The target is an HTH cro/C1-type domain-containing protein. The site on it consists largely of loops and strands that mix aromatic, aliphatic and charged side chains, and the binder is a 119-residue nanobody.

Target sequence: MTSLAERLMQRRLELNLSQEDLARMAGVSRMAISKIEMGLTQNPRADNLFTLAKALRCSPYWLQTGKTDTTDGFPSQDLTRPRVETQTYSYPKISWVNAGNWSEAIELDNKFNTEDWISTCKNAGGNAFWLDVKGDSMTAPSGLSITEGMSILVNPDAEVLPGKLVVARLLDSNEATFKKYIEDSGKRYLKPLNPQYPLIEINGNCEIIGVVVEARIEF

Starting binder: EVQLVESGGGLVQPGRSLTLSCAASGFIIFLNSMGWYRQAPGKQRELVAAIRSSSTNYADSVKGRFTISRDNAKNSIYLQMNSLRPEDTALYYCARIAFSYRGNYAAVWGQGTQVTVSS

In silico complex, binder last:
């Protein structure tokens, strides 16, 4: 098992943080972090442990003990080292209007006032975001169906391949839309999963915003 | 597997022209916003030109002198640089421009091609 010192250092380096960076984020002195990493502080105050764990995006229980907390989720592979800990990632929920408008400006620095952040175990990169599914164009009578009331996680950095679900901006309406990307006979289409809606042929009329990598529903 | 490869850089005299090329593999350029950036020594990278579907945007310093274009069949973009000046000397990068909740950003970079304008 790793020590507190080793876990703190390893996690800090994984995030590319100096001791000063972490100290600033956690509201502690750099010397306090140095003492922990040197093994001189084995039982940090609970306040500091929680702020360090938050800054390191890990469980305070795991940071302190090296053990996986059941509230953090998934079974650890104790027989294979290193199961660091179950990682959760948070991404902001944005509106469809903002998703459509973002792709218009080269110099856009749109600060969205979103307070809704949704956590997942999916690592979709630091640029990912959630959209709430609206309407029924992706509601299918059979097979894969993504219905209104679900949220979709969009990864702008994912590779766009035929068969992927995508969010695209329609350039004529400046609207973002959720469809399946397909290729057929040398042509490309945005396909609704609801057959009552028409295919949209891709012919310079849209841009891909990102690939949908997760869908979820809450009751 | 996603790559951007720039070419066409070199040494040119002031007032001359140069064409940069950028070939994309692993993604389709006309589904994406694309751009040219440049970085002069000691400076930050700056956007020079961008192309989105049929629209183009240029930095003020190059407007009227530079033209971005694209060839969908070759999956490539180009930067035609006319009336070159010594201040255009930089490492030029091709990029795929994406967006996020924090704004536009370059999601994929090429390795760059050097353009040097000197007498």
């Amino acid at each position: 098992m790793t020590s507190l010192a080793e876990r703190l250092m390893q996690r800090r380096l994984e995030l590319n943080l100096s001791q000063e960076d972490l100290a600033r984020m956690a509201g502690v002195s750099r010397m306090a972090i140095s003492k922990i990493e040197m093994g001189l502080t084995q039982n940090p105050r609970a306040d500091n442990l929680f702020t360090l764990a938050k800054a390191l995006r890990c469980s305070p229980y795991w940071l302190q003990t090296g053990k996986t907390d059941t509230t953090d989720g998934f079974p650890s592979q104790d027989l294979t080292r290193p199961r660091v800990e179950t990682q959760t990632y948070s991404y902001p929920k944005i509106s469809w209007v903002n998703a459509g408008n973002w792709s218009e400006a080269i110099e856009l620095d749109n600060k969205f006032n979103t307070e809704d952040w949704i956590s997942t175990c999916k690592n979709a990169g630091g640029n990912a975001f959630w959209l709430d599914v609206k309407g029924d164009s992706m509601t299918a009578p059979s097979g894969l169906s993504i219905t209104e009331g679900m949220s979709i996680l969009v990864n702008p950095d994912a590779e766009v391949l035929p068969g992927k679900l995508v969010v695209a901006r329609l350039l004529d309406s400046n609207e973002a839309t959720f469809k399946k990307y397909i290729e057929d006979s040398g042509k490309r289409y945005l396909k609704p999963l609801n057959p009552q809606y028409p295919l949209i042929e891709i012919n310079g009329n849209c841009e891909i915003i990102g690939v949908v990598v997760e869908a979820r529903i809450e009751f | 597997e996603v790559q951007l490869v720039e070419s066409g850089g070199g040494l040119v005299q002031p007032g001359r022209s140069l064409t940069l090329s950028c070939a994309a593999s692993g993604f389709i350029i006309f589904l994406n916003s694309m751009g040219w950036y440049r970085q002069a020594p000691g400076k930050q990278r700056e956007l020079v030109a961008a192309i989105r579907s049929s629209s183009t945007n240029y930095a003020d310093s190059v407007k009227g002198r530079f033209t971005i274009s694209r060839d969908n069949a070759k999956n490539s973009i180009y930067l035609q640089m006319n009336s070159l000046r010594p201040e255009d000397t930089a490492l030029y990068y091709c990029a795929r421009i994406a967006f996020s909740y924090r704004g536009n950003y370059a999601a994929v970079w090429g390795q760059g091609t050097q353009v040097t304008v000197s007498s």

All structures and binding effects here are computed predictions; none was measured. Residues are numbered sequentially along each chain, not by an antibody scheme. Mutations are always in the binder, and each mutant is made from, and compared with, the best design so far.

## Mutant 1: F99I

Problem: Would you expect F99I, in CDR3, to help this binder engage the target?

Solution: No, it should greatly hinder engagement. Binder F99 rests against target W102, whereas with isoleucine no reliable binding arrangement emerges. A smaller, branched side chain probably cannot replace a flat ring against tryptophan. F99 stays.

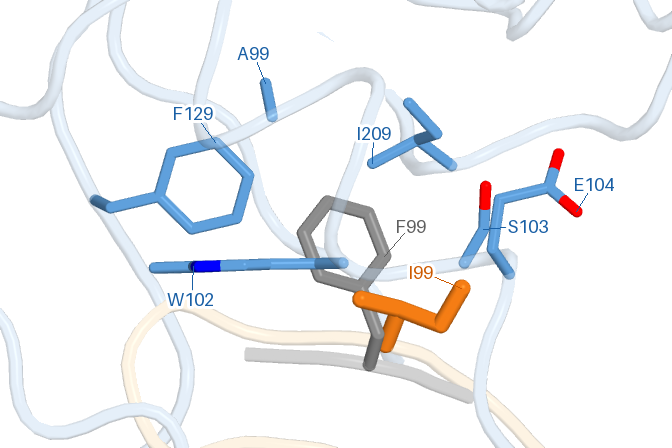
F99I, overlaid on the earlier pose, with the old side chain gray, the new one orange and target residues, including W102 and F129, blue. Only one of the repeated predictions is pictured each time, with dashes for its possible hydrogen bonds; the text follows the consensus of the predictions, so the two can differ.

## Mutant 2: S33R

Problem: Does the CDR1 mutant S33R gain or lose affinity for the target?

Solution: It gains predicted affinity. Serine hydrogen-bonds to target E207; arginine makes a salt bridge there, lies against target W102 and hydrogen-bonds to the backbone of target S103. These gains apparently outweigh the nearby positive charge of target R169. Neighboring contacts also rearrange, with binder F99 reaching target I94 and F112 while binder R52 loses its bond to target S103. S33R is carried forward.

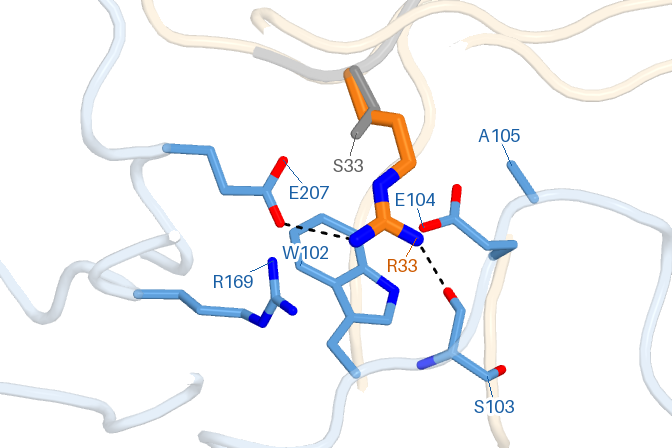
S33R with target W102, S103, R169 and E207.

## Mutant 3: R33W

Problem: Does R33W make this binder stickier to the target?

Solution: No, it is predicted to be far less sticky, and the complex cannot be modelled with confidence. Tryptophan cannot reproduce arginine's salt bridge to target E207, and its rigid bulk may fit poorly beside target W102. R33 stays.

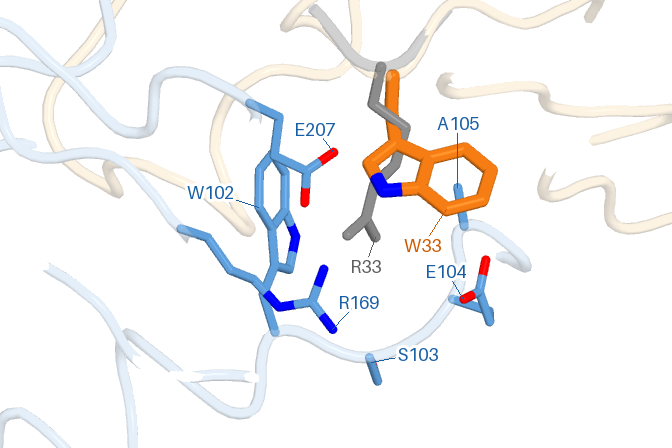
R33W, overlaid on the earlier pose, with target W102, R169 and E207.

## Mutant 4: Y105R

Problem: If the CDR3 mutant Y105R were built, would it beat the best design so far at binding?

Solution: Probably not; it is predicted to fall short. Tyrosine lies against target N127 and D157 and hydrogen-bonds to the latter. Arginine still engages both, forming a salt bridge with target D157, but contacts elsewhere shift, including the loss of binder L31's packing against target I208. The ring's shape may matter more than a complementary charge. Y105 stays.

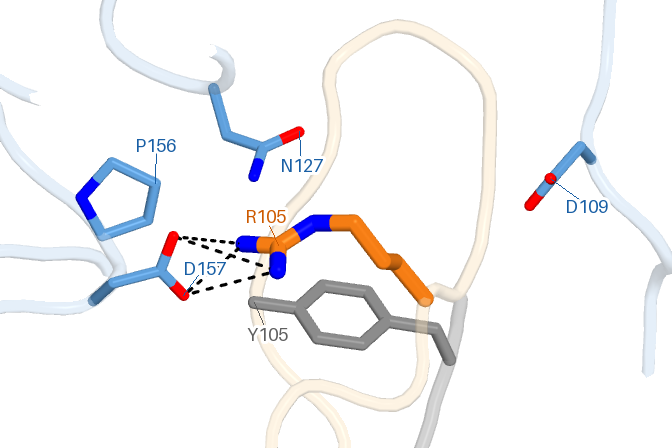
Y105R with target N127, P156 and D157.

## Mutant 5: F99I and S100G

Problem: Will the target be bound less tightly after F99I and S100G in CDR3?

Solution: Yes, far less tightly in the prediction, which finds no dependable pose. Beforehand, binder F99 nestles among target I94, A99, W102, F112 and F129, and binder S100 hydrogen-bonds to the backbone of target N127. F99I is already damaging alone in the starting design, so this pair says little about glycine. Neither mutation is kept.

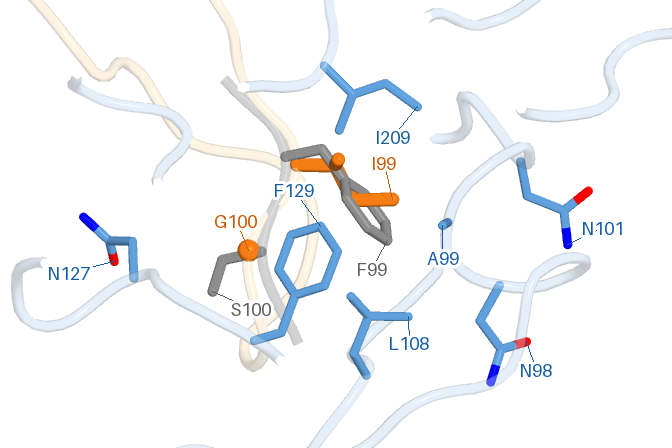
F99I and S100G with target A99, N127 and F129.

## Mutant 6: S100R

Problem: How would binding shift if the binder took on S100R?

Solution: It is expected to weaken sharply, with no convincing placement on the target. The small serine sits against target N127 and bonds to its backbone, a close approach that may leave no room for arginine. S100 stays.

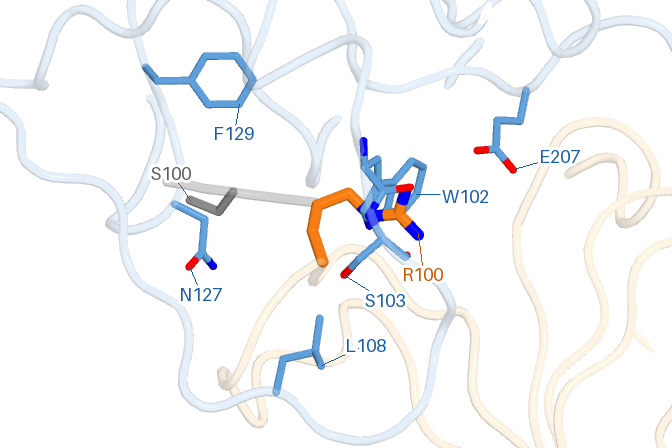
S100R, overlaid on the earlier pose, with target W102, N127 and F129.

## Mutant 7: S100G

Problem: Would you expect S100G alone to help the binder engage the target?

Solution: No, it should hinder engagement severely. Glycine only grazes target F112 and N127, losing the hydrogen bond to the latter, and binder Y101 loses its bond to the backbone of target G126. Since both larger and smaller residues fare badly, serine probably supplies a snug fit that steadies the loop. It is retained.

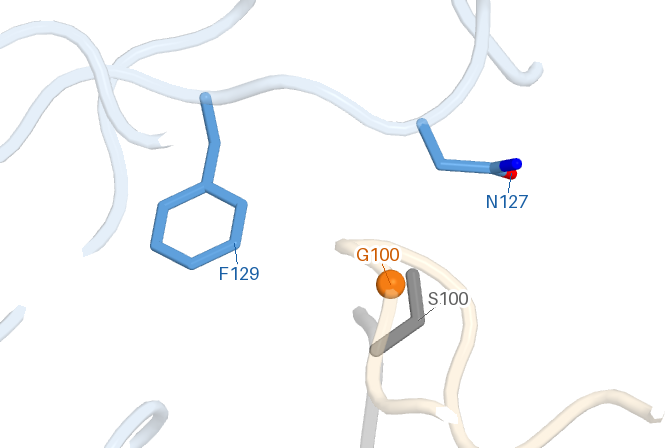
S100G with target N127 and F129.

## Mutant 8: N57T and A98S

Problem: With N57T in CDR2 and A98S in CDR3, does the binder gain or lose affinity?

Solution: It loses a great deal of predicted affinity. Binder N57 rests on target E104 and I106, while threonine makes no lasting contact. Binder position 98 only brushes the target either way. The pose shifts, and binder R96 and S100 lose their hydrogen bonds to the target backbone. Either mutation could be responsible, and both are dropped.

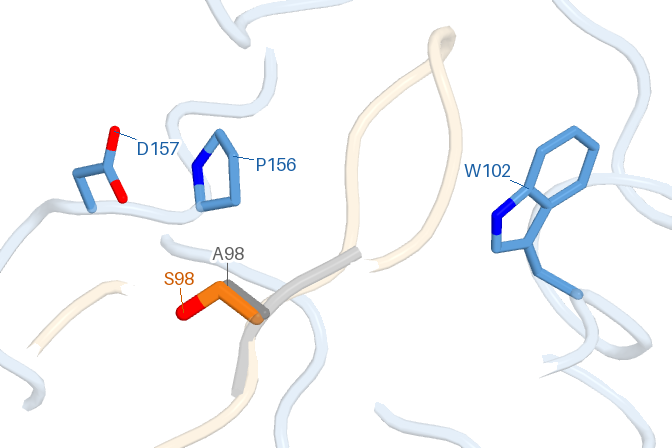
A98S with target W102, P156 and D157.

## Mutant 9: L31V and S100A

Problem: Do L31V in CDR1 and S100A in CDR3 make the binder stickier?

Solution: No, the prediction is much less sticky, without a trustworthy pose. Binder L31 fits against target Y181, I202 and I208, pairing backbones with the last. Valine may be too short for this hydrophobic patch, and alanine lacks serine's hydroxyl beside target N127. The effects cannot be separated, and neither mutation is kept.

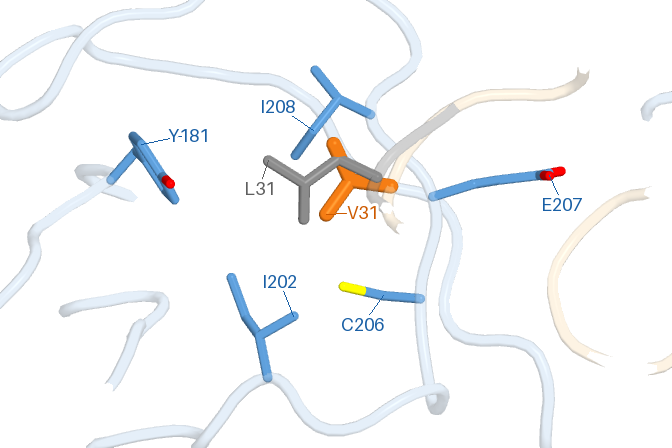
L31V, overlaid on the earlier pose, with target Y181, I202 and I208.

## Mutant 10: N32F and A107S

Problem: Would a binder built with N32F in CDR1 and A107S in CDR3 beat the best design so far?

Solution: Most likely, yes; predicted binding improves. Binder N32 scarcely reaches target I208, whereas phenylalanine settles against target V160. Binder position 107 skims target D157 before and after. The new hydrophobic contact plausibly offsets packing lost by binder F30, although neither mutation is tested alone. Both are carried forward.

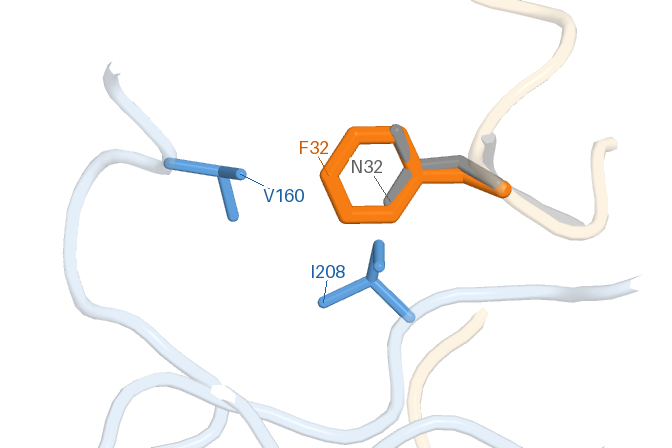
N32F with target V160 and I208.

## Mutant 11: N104M

Problem: Will the target be bound less tightly after N104M in CDR3?

Solution: No, about equally tightly, as modelled. Asparagine makes only glancing contact with target W102, S103 and E107, and methionine does likewise with target A105 and L108. Neither side chain seems to contribute much, so N104 stays.

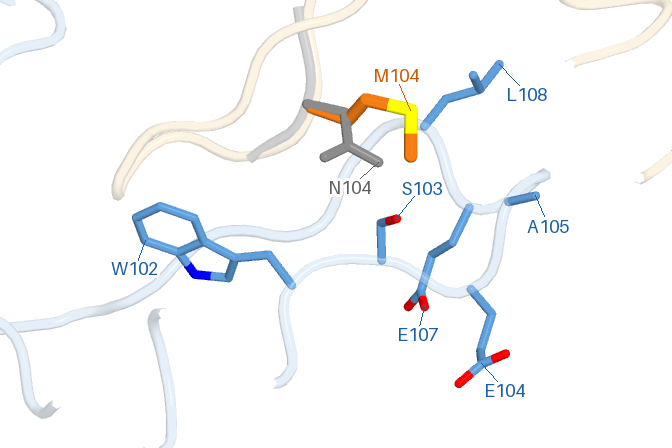
N104M with target W102, A105, E107 and L108.

## Mutant 12: Y105R

Problem: How would binding shift with Y105R, now that the binder carries F32 and S107?

Solution: It is predicted to weaken. Arginine again forms a salt bridge with target D157, but binder S100 lets go of target N127 and binder Y101 leaves target W117. Both attempts suggest that tyrosine supports other contacts in a way arginine cannot. Y105 stays.

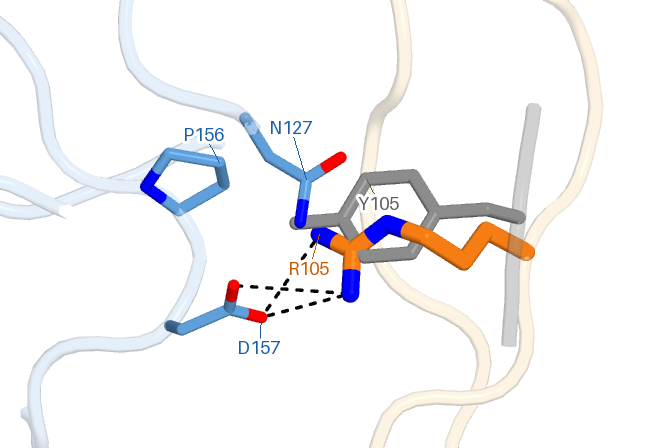
Y105R with target N127, P156 and D157.

## Mutant 13: L31S and Y101T

Problem: Would you expect L31S in CDR1 and Y101T in CDR3 to help engagement?

Solution: No, they should hinder it greatly, and no well-defined complex is predicted. Binder Y101 lies against target P92, W117, N127 and A128 and hydrogen-bonds to the backbones of target F112 and G126. Threonine probably cannot span that surface, while serine removes leucine's hydrophobic bulk beside target Y181 and I202. Either loss could matter, and both mutations are dropped.

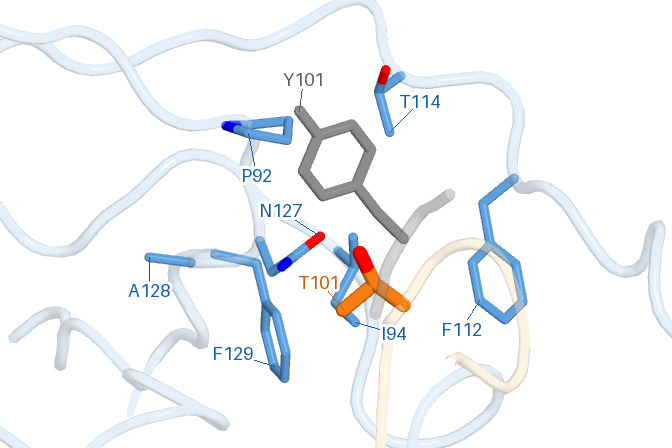
Y101T, overlaid on the earlier pose, with target P92, F112, N127 and A128.

## Mutant 14: N104R

Problem: Does the N104R mutant gain or lose affinity for the target?

Solution: It gains computed affinity. In place of asparagine's glancing contacts, arginine hydrogen-bonds through its own backbone to target D109, while binder R52 loses a salt bridge to target E207. These contacts do not fully explain the gain. Positive charge may suit this acidic stretch of the target, which would fit the lack of benefit from neutral methionine. N104R is carried forward.

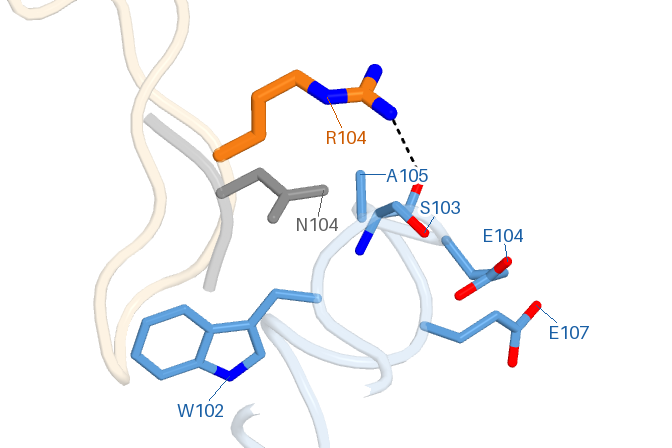
N104R with target W102, E104, A105 and E107.

## Mutant 15: F99Y and Y101A

Problem: Do F99Y and Y101A in CDR3 make this binder stickier?

Solution: No, it is expected to be far less sticky, and its position on the target becomes uncertain. Alanine removes the ring that meets target P92, F112 and W117, while tyrosine adds a hydroxyl that may be unwelcome near target W102. Their separate shares are unknown, and neither is kept.

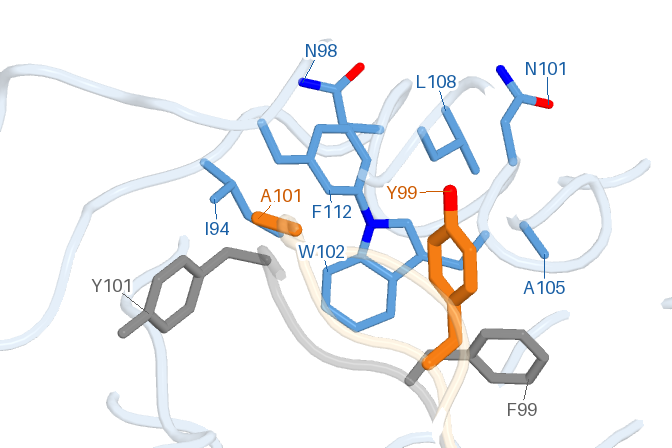
F99Y and Y101A with target I94, W102 and F112.

## What the target wants

The best design overall carries S33R, N32F, A107S and N104R. It is predicted to bind far better than the starting binder, with a confidently modelled interface.

Final sequence: EVQLVESGGGLVQPGRSLTLSCAASGFIIFLFRMGWYRQAPGKQRELVAAIRSSSTNYADSVKGRFTISRDNAKNSIYLQMNSLRPEDTALYYCARIAFSYRGRYASVWGQGTQVTVSS

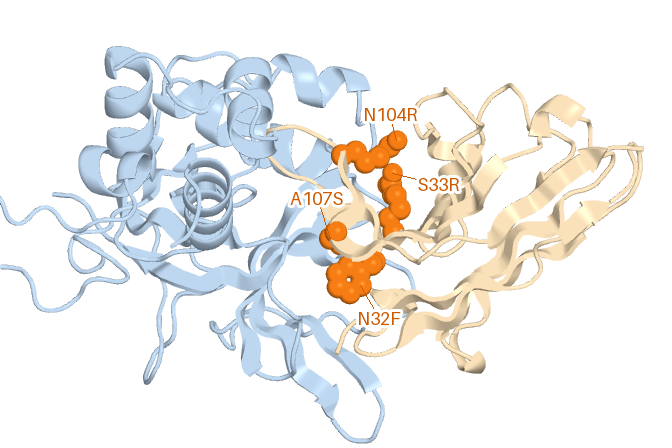
The whole final complex, with the target pale blue, the binder pale orange and side chains that differ from the start as orange spheres.

In binder CDR3, the predictions favor aromatic rings around a small polar residue: F99 against target W102, S100 bonded to target N127, Y101 against target P92, F112 and W117, and Y105 against target N127 and D157. At binder position 104, near target D109, they prefer arginine to asparagine or methionine.

In binder CDR1, they favor a long, positive side chain at position 33 facing target E207, alongside hydrophobic residues: L31 against target Y181 and I202, and F32 against target V160. The evidence for binder positions 31, 32 and 101 comes only from paired mutations, so it is less certain.

The predictions argue against putting isoleucine at binder position 99, glycine or arginine at 100, tryptophan at 33, or N57T together with A98S. They also disfavor trading the ring of binder Y105 for arginine, even though the exchange creates a salt bridge.